Stepwise mutation of a nanobody against a cupin domain-containing protein

The target is a cupin domain-containing protein from a Chloroflexota bacterium; the chain shown may be one domain of it. Cupins are a large protein family named for their barrel-shaped fold. The binder is a nanobody, a single antibody domain that meets its target mainly through three loops, CDR1, CDR2 and CDR3.

Target sequence: MTGSNERLETSAWINPRQIAAAANVNGAVWSLTSSDLNMNVVVISADTPIQRHLNREVDVVVIAVAGEGIVLVDEDEYRLNPQEVLVIPVGAWRSVRPAGTSFSYMTIHRRRAGLWPTRKQ

Starting nanobody: QVQLQESGGGLVQPGGSLRLSCAASGSTFRISIVGWYRQVPGKERELVATINAGGITDFADSARGRFTISRGNAKNTVYLQMNNLKPEDTAVYYCWSVETPDSDDGTWGQGTQVTVSS

Co-folded model of the target and the binder:
Amino acid sequence: MTGSNERLETSAWINPRQIAAAANVNGAVWSLTSSDLNMNVVVISADTPIQRHLNREVDVVVIAVAGEGIVLVDEDEYRLNPQEVLVIPVGAWRSVRPAGTSFSYMTIHRRRAGLWPTRKQ
Amino acid sequence: QVQLQESGGGLVQPGGSLRLSCAASGSTFRISIVGWYRQVPGKERELVATINAGGITDFADSARGRFTISRGNAKNTVYLQMNNLKPEDTAVYYCWSVETPDSDDGTWGQGTQVTVSS
């Protein structure tokens, strides 16, 4: 099993569109974590958009998988269709919603020092 | 916004088991990544286990094979089942949640004490 500080031991071979199409819930429906990478397949619907949030640790690659998404990055709006890529820089505020009924996408970024949670003071 | 409350901690002998619960309120909990961290006094919090919306789990090496994590039927509660407990598992256990994996900002519960001692 991966998702700790260890290197990947085997290749991961996925079809993100098939994963997203098979999902019966919204949110991060597939994940991979290794010493180098965090990757996720995320499915959202019009009633479950991703609220405005921040990442102060890493740049994030967003790859549109299915449907059309609207990604806000600070003051800028990006409409993403499948196969399009948006790189969101560290420190930018972002939010994601479908343009239609649903949107699925991948996020990819390097392993964060604060892995998953950042403690709030 | 999500608010988190842990329960289920206590005193247990080595080799025993405990089940921790994290109860949440908030519309995003069902789509969130939820996890458990623990903290020994004088040390930093360390990851124990996570579960995402799709049910995919991840574990720290110290927990792998002994602990399991699951979502409750109503999906507003997450459980950490801890088996074969050892004195080094003694810590305050915190529930944590973040809406999306690319967020660096999540919500912490207040913690529940687990003490493994004879």
């Amino acid at each position: 099993m991966t998702g700790s500080n260890e290197r990947l031991e085997t290749s991961a071979w996925i079809n993100p569109r098939q994963i997203a199409a098979a999902a019966n819930v919204n949110g991060a429906v597939w994940s991979l974590t290794s010493s180098d990478l965090n990757m996720n397949v995320v499915v959202i619907s019009a009633d479950t958009p991703i609220q405005r949030h921040l990442n102060r640790e890493v740049d994030v690659v967003v790859i549109a998988v299915a449907g059309e998404g609207i990604v806000l990055v600070d003051e800028d709006e990006y409409r993403l269709n499948p196969q399009e890529v948006l790189v969101i820089p560290v420190g930018a505020w972002r939010s994601v919603r479908p343009a239609g009924t649903s949107f699925s996408y991948m996020t990819i970024h390097r392993r964060r020092a604060g892995l998953w949670p950042t403690r709030k003071q | 916004q999500v608010q988190l409350q842990e329960s289920g901690g206590g005193l247990v002998q080595p080799g025993g088991s405990l089940r921790l619960s994290c109860a949440a309120s908030g519309s995003t909990f069902r789509i969130s990544i939820v996890g458990w961290y623990r903290q020994v006094p004088g040390k930093e919090r360390e990851l124990v286990a996570t579960i995402n919306a799709g049910g995919i789990t991840d574990f720290a090496d110290s927990a792998r094979g002994r602990f399991t994590i699951s979502r409750g039927n109503a999906k507003n509660t997450v459980y950490l089942q801890m088996n074969n407990l050892k004195p080094e598992d003694t810590a305050v256990y915190y529930c944590w949640s973040v809406e999306t994996p690319d967020s660096d900002d999540g919500t912490w519960g207040q913690g529940t004490q687990v003490t493994v001692s004879s």

Both chains are numbered sequentially from their first residue. All structures here are computer models, and every outcome is a judgment made from those models. Nothing was measured, so whether any of these designs really binds is unknown.

The site combined strands and loops of the target. Strand residues such as W30, S31, T33, N40 and V42 gave it a partly nonpolar, partly polar floor. Around them lay loop residues, including A28, H53, R56, R112, L115 and P117. Positive charge came from R56, R94, R111 and R112, and negative charge from E6 and E57.

In the starting model, CDR2 ran beside A28, with N52, A53 and G54 all hydrogen-bonded there. CDR3 reached across the floor: P101 sat against A28 and N40, D102 paired with R94, and D104 paired with R56. CDR1 lay near N26. Each step below made one mutation in the running best, which at the outset was the starting nanobody.

Step 1. The mutation was P101N, in the middle of CDR3. The binder's P101 packed against the target's A28 and N40. Predicted affinity was lower with asparagine, so P101 stayed in the running best. The model gave no reliable placement for N101, so its contacts cannot explain the result. One possible reason is that a polar side chain replaced a compact, nonpolar one.

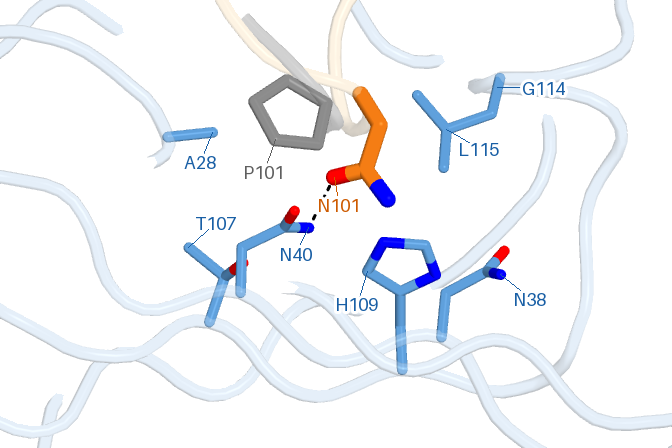
Close-up of P101N, with the old side chain in gray, the new one in orange and target residues, including A28 and N40, in blue. Only one of the repeated predictions is pictured each time, with dashes for its possible hydrogen bonds; some don't hold up in repeat predictions, and the text doesn't count them.

Step 2. P101D put a negative charge at the same CDR3 position, where proline touched A28 and N40. The modelled interface deteriorated, and the mutation was not kept. D101 hydrogen-bonded to the target's N40 and H109, and its backbone bonded to R112. Nearby, the binder's D104 gained packing on L54 and a salt bridge with R112. These polar gains apparently did not make up for the loss of proline's nonpolar packing.

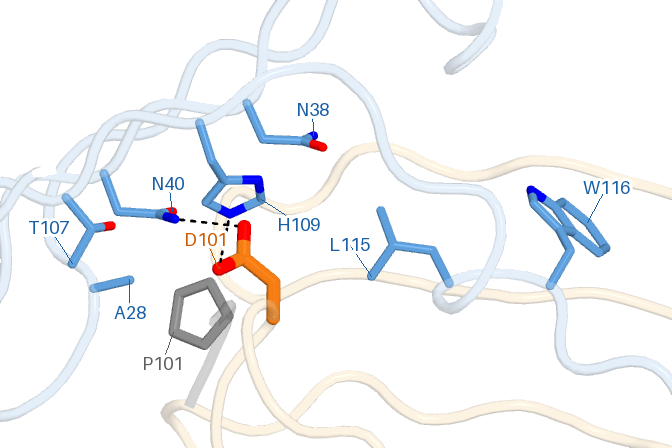
Close-up of P101D beside the target's A28, N40 and H109.

Step 3. R30G removed a long, positively charged side chain from CDR1. R30 had only grazed the target's N26. Predicted affinity was essentially unchanged, and the running best kept R30. G30 made no steady contact. Elsewhere, the binder's I31 gained packing on G27, and D58 gained a hydrogen bond to the backbone of G3. In exchange, A53 lost its contacts with G27 and A28, and D102 lost its hydrogen bond to H53. The arginine probably had little to lose here.

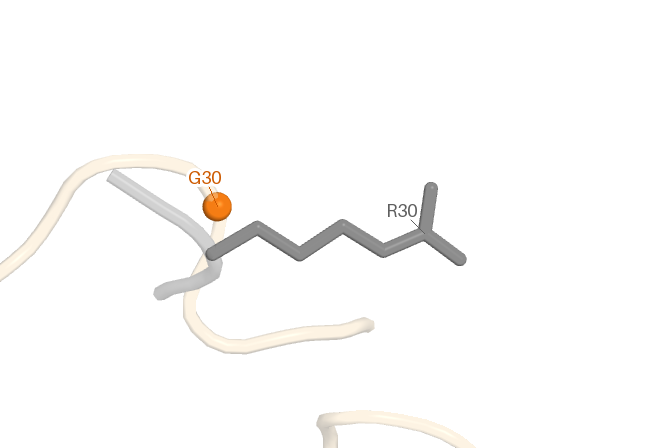
Close-up of R30G, where no target residue is close enough to be drawn.

Step 4. I31L exchanged one nonpolar CDR1 side chain for another of similar size. I31 packed on the target's N26. The modelled interface came out level with the running best, which was left as it was. L31 had no steady contact with the target, while the binder's P101 gained packing on V42. The I31 contact was probably a minor one.

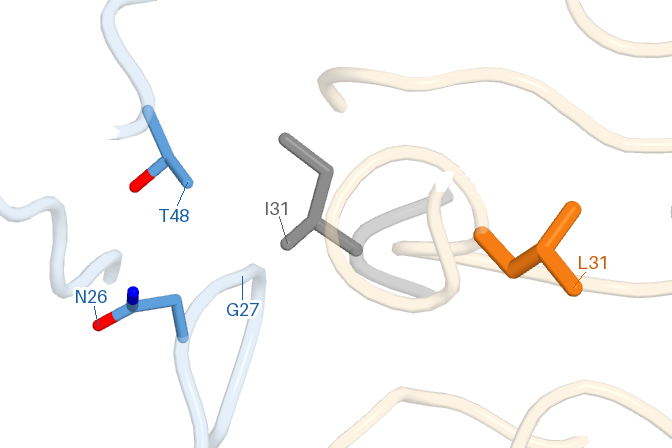
Close-up of I31L near the target's N26, G27 and T48.

Step 5. D104H changed a CDR3 residue with many contacts. D104 formed a salt bridge with the target's R56, bonded to the backbones of L54 and R56, and packed on N55 and R56. It also sat close to E57, which carries the same negative charge. The mutation was expected to hurt binding, and D104 was retained. H104 kept the backbone bonds and the packing, and added packing and a hydrogen bond to E57. The binder's Y37 also gained packing on W116. The salt bridge with R56 was gone, and losing that charge pairing is the likeliest reason for the drop.

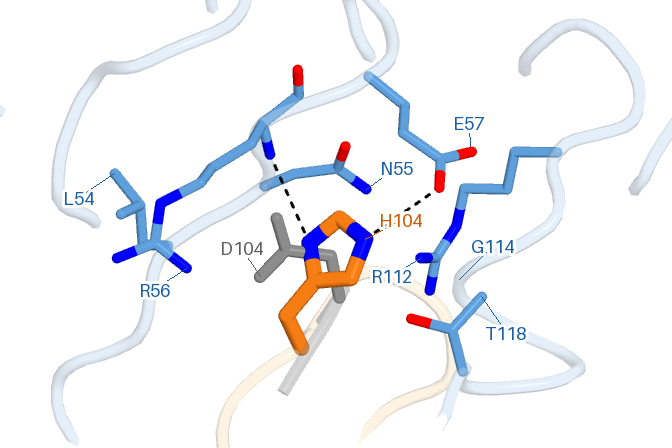
Close-up of D104H near the target's L54, N55, R56 and E57.

Step 6. P101Q returned to the proline that touched A28 and N40, this time with a longer polar side chain. Predicted affinity decreased greatly, and the running best did not change. No dependable placement emerged for Q101, so the contacts leave the size of the drop unexplained. As with asparagine, the change from nonpolar to polar may have contributed.

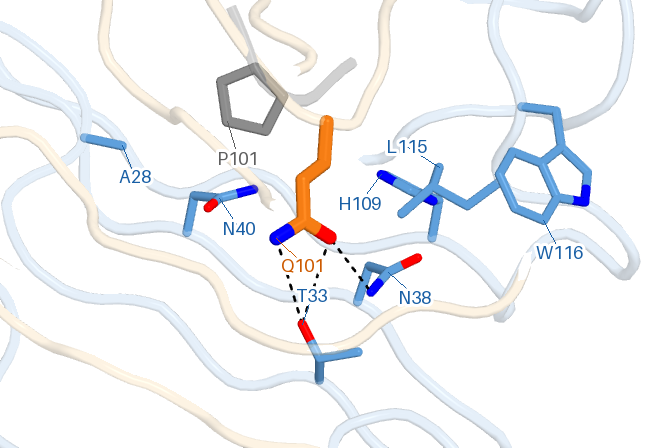
Close-up of P101Q among target residues that include A28, T33, N40 and L115.

Step 7. I31P placed a rigid residue in CDR1, where isoleucine packed on the target's N26. Predicted affinity held steady, and I31 remained. P31 had no steady contact of its own. Around it, the binder's R30 gained packing on T48, S32 gained a hydrogen bond to the backbone of A28, and Y37 gained packing on W116. None of this moved the prediction, which agrees with the leucine result in suggesting that the side chain at 31 mattered little.

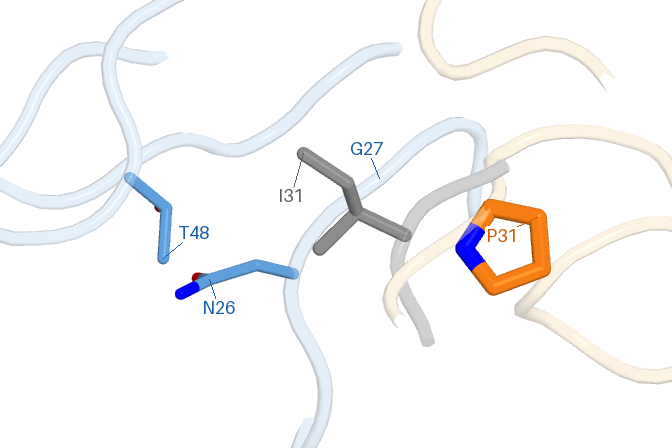
Close-up of I31P near the target's N26, G27 and T48.

Step 8. E99D shortened an acidic CDR3 side chain while keeping its negative charge. E99 hydrogen-bonded to the backbone of the target's Q51. The result was a tie with the running best in predicted affinity, and the mutation was not carried forward. D99 no longer made that bond and had only a slight touch on I50. The shorter side chain probably could not reach as far, and the lost bond seems to have counted for little.

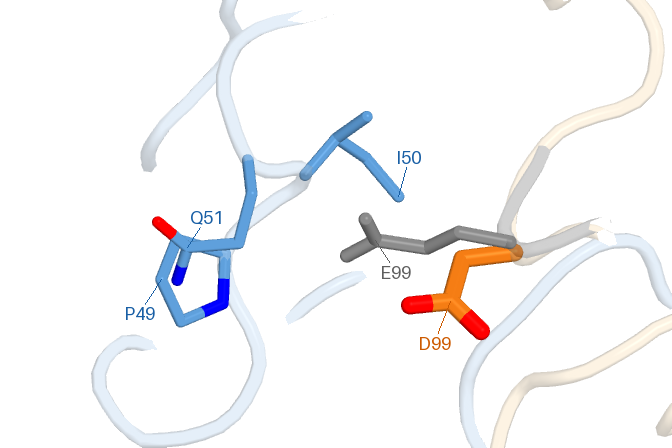
Close-up of E99D near the target's P49, I50 and Q51.

Step 9. D102S replaced a charged CDR3 residue with a small, neutral one. D102 formed a salt bridge with the target's R94, hydrogen-bonded to H53, packed on H53 and V60, and bonded to N55 through its backbone. The modelled interface deteriorated sharply, so D102 stayed. S102 had no trustworthy placement, which means its new contacts cannot be read. Serine has no charge to pair with R94, and that is a plausible part of the loss.

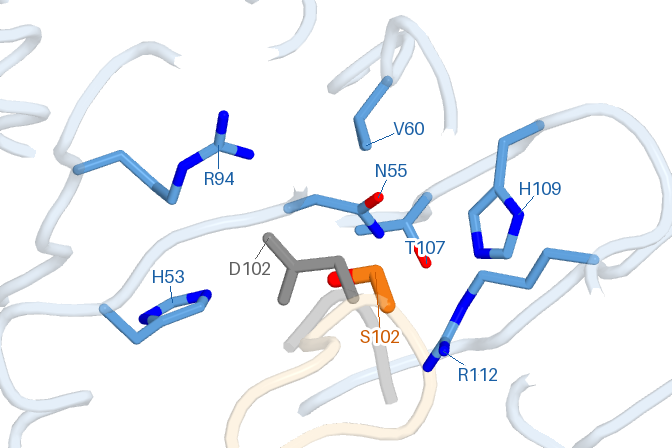
Close-up of D102S near the target's H53, N55, V60 and R94.

Step 10. D58Y swapped a small acidic CDR2 side chain for a large aromatic one. D58 packed on the target's G3. Predicted affinity was higher, and D58Y entered the running best. Y58 packed on T33, one of the strand residues. The likely reason is that the larger aromatic side chain offered more surface for packing than aspartate did.

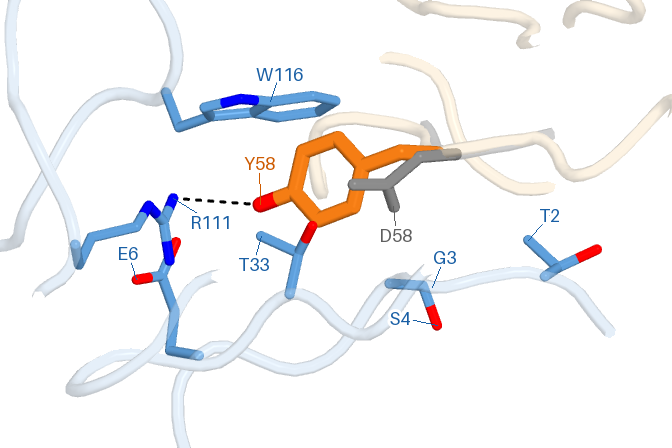
Close-up of D58Y near the target's G3, E6 and T33.

Step 11. I56D exchanged a nonpolar CDR2 side chain for a charged one. In the running best, I56 made only light contact with the target's V29, W30 and S31. This mutation was expected to help, and it joined D58Y in the running best. D56 hydrogen-bonded to the backbone of S31. The binder's R30 also gained a hydrogen bond to the backbone of P49 and packing on Q51. A polar side chain able to bond with S31 probably suited this spot better than a loosely placed nonpolar one.

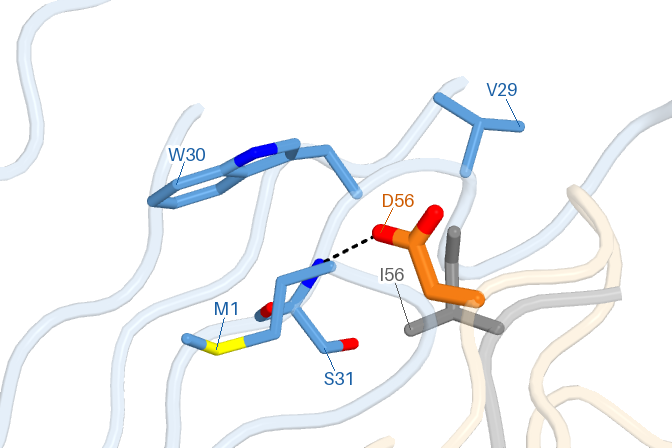
Close-up of I56D near the target's V29, W30 and S31.

Step 12. D56F tested a large aromatic side chain at the same CDR2 position, where D56 bonded to the backbone of S31. Predicted affinity decreased, and the running best kept D56. F56 packed on the target's V29 and W30, and the binder's R64 gained a salt bridge with E6. However, the bond to S31 was lost, along with R30's contacts with P49 and Q51. Nonpolar packing apparently did not replace the polar contact.

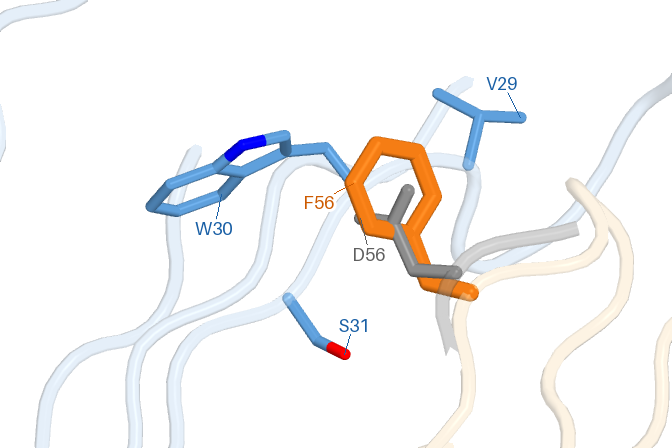
Close-up of D56F near the target's V29, W30 and S31.

Step 13. W96M replaced a bulky aromatic residue at the start of CDR3 with a slimmer, flexible nonpolar one. W96 packed on the target's L115. The modelled interface improved, and W96M was carried forward. M96 still packed on L115. Among its neighbors in the binder, F29 gained packing on T48, L47 gained packing on P117, and Y37 shifted its packing from P117 to L115. The smaller side chain may have given these neighbors room to settle.

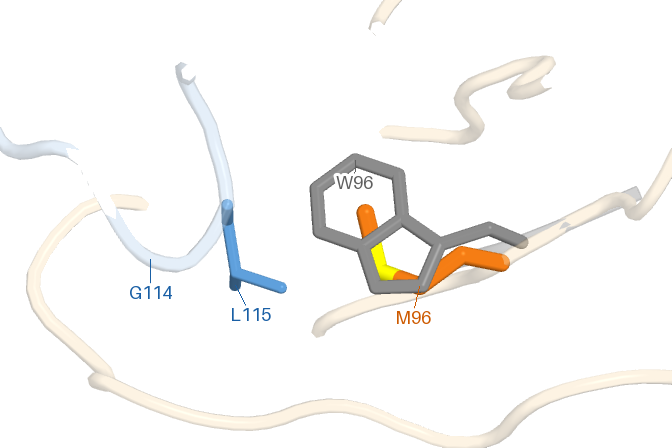
Close-up of W96M near the target's G114 and L115.

Step 14. Y58N put a small polar side chain at CDR2 position 58. By now Y58 packed on the target's T33 and hydrogen-bonded to E6. The mutation lowered predicted affinity, so Y58 stayed. N58 kept the T33 contact, packed on S4, and hydrogen-bonded to N5 and to the backbone of S4. The binder's L47 lost its packing on W116. Even with more polar contacts, asparagine probably could not match the packing surface of tyrosine.

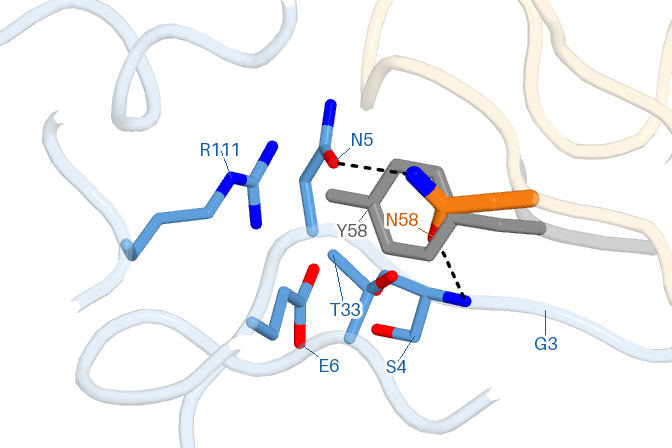
Close-up of Y58N near the target's S4, N5, E6 and T33.

Step 15. P101F brought a large nonpolar side chain to CDR3 position 101. In the running best, P101 packed on the target's A28, N40 and V42, and its backbone bonded to R112. Predicted affinity was lower, and the proline was retained. F101 kept the backbone bond and the N40 contact and added L115, but lost A28 and V42. The binder's D104 gained packing on L54 and a salt bridge with R112, while F29 lost T48 and W108 lost L115. Phenylalanine was probably too large for the space that proline filled.

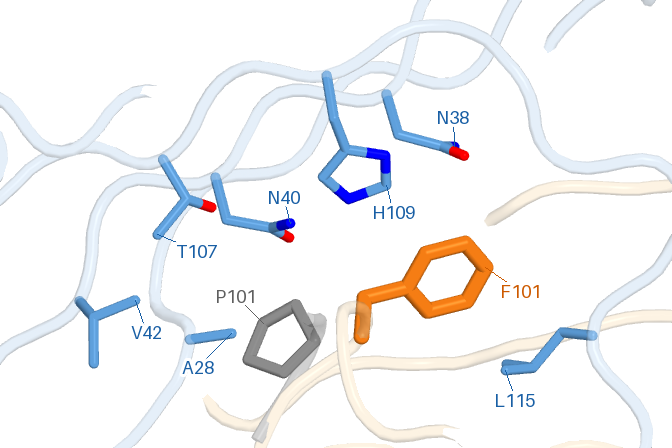
Close-up of P101F near the target's A28, N40, V42 and L115.

Step 16. S103K introduced a long, positively charged side chain in CDR3. S103 packed on the target's H53, and its backbone bonded to R112. Predicted affinity stayed about where it was, and S103 remained. K103 kept both contacts. In the binder, I31 gained N26, V98 gained L115, and D104 gained a backbone bond to R112, while F29 lost T48 and R30 lost P49 and Q51. The added length and charge seem to have brought no clear benefit.

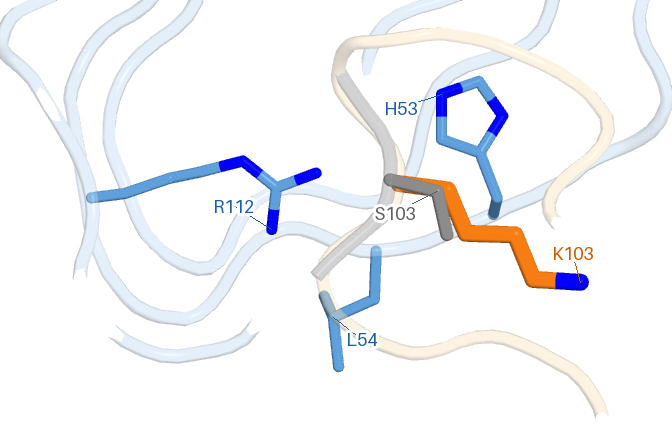
Close-up of S103K near the target's H53, L54 and R112.

Step 17. S32G removed the side chain of a CDR1 serine. S32 hydrogen-bonded to the backbone of the target's A28. The modelled interface was worse for the change, and the running best kept S32. G32 had no steady contact. The binder's F29 lost T48 and R30 lost P49 and Q51, while Y37 gained P117. Since S103K lost those same F29 and R30 contacts without a change in predicted affinity, the missing serine bond is the likelier reason.

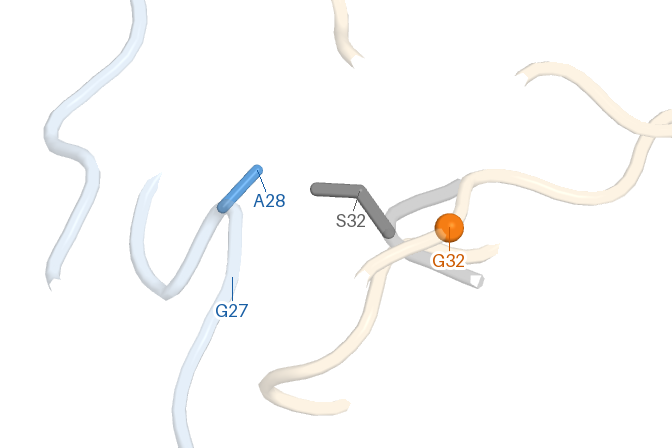
Close-up of S32G near the target's G27 and A28.

The best design was therefore the one carrying D58Y, I56D and W96M, and its predicted affinity was much higher than that of the starting nanobody.

Final nanobody: QVQLQESGGGLVQPGGSLRLSCAASGSTFRISIVGWYRQVPGKERELVATINAGGDTYFADSARGRFTISRGNAKNTVYLQMNNLKPEDTAVYYCMSVETPDSDDGTWGQGTQVTVSS

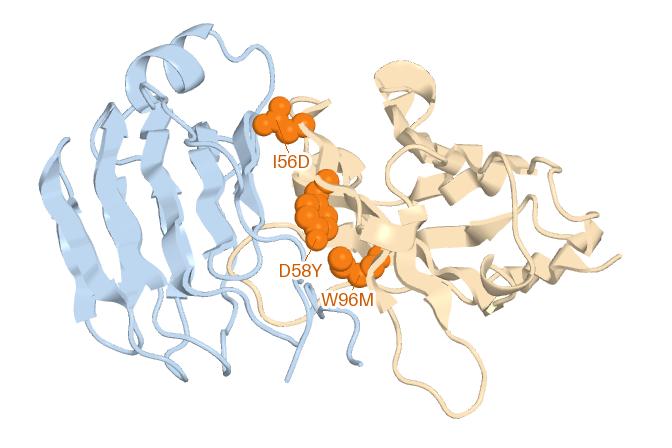
The whole final complex, with the target in pale blue, the binder in pale orange and the side chains that differ from the start as orange spheres.

What did this target want from a binder, according to the models? In CDR3, the predictions favored acidic residues facing its positive charges: D102 toward R94 and D104 toward R56. Only serine was tried at 102 and only histidine at 104, so other replacements remain open. Between those charges and CDR2, position 101 called for a compact, nonpolar proline against A28, N40 and V42. Asparagine, aspartate, glutamine and phenylalanine were all predicted to be worse there, which argues against both polar and bulky side chains.

In CDR2, position 58 favored a large aromatic residue, tyrosine, over aspartate and asparagine. Position 56 favored aspartate, which could bond to the backbone of S31, over the nonpolar isoleucine and phenylalanine. At position 96, slim methionine was preferred to tryptophan against L115, although neighboring contacts shifted too. In CDR1, S32 was worth keeping for its bond to the backbone of A28.

Positions 31, 99 and 103 tolerated the changes tried, as did 30, so they offered little predicted gain. R30, I31 and E99 were tested before the three retained mutations, however, and R30 made more contacts in the final model, so its tolerance may not hold there. N52, A53 and G54 also bonded to A28 but were never varied, so their importance is untested.

The main things to avoid were removing the acids at 102 and 104, replacing the proline at 101, and judging a mutation by its number of new contacts. P101D and Y58N both gained hydrogen bonds, yet both were predicted to bind less well.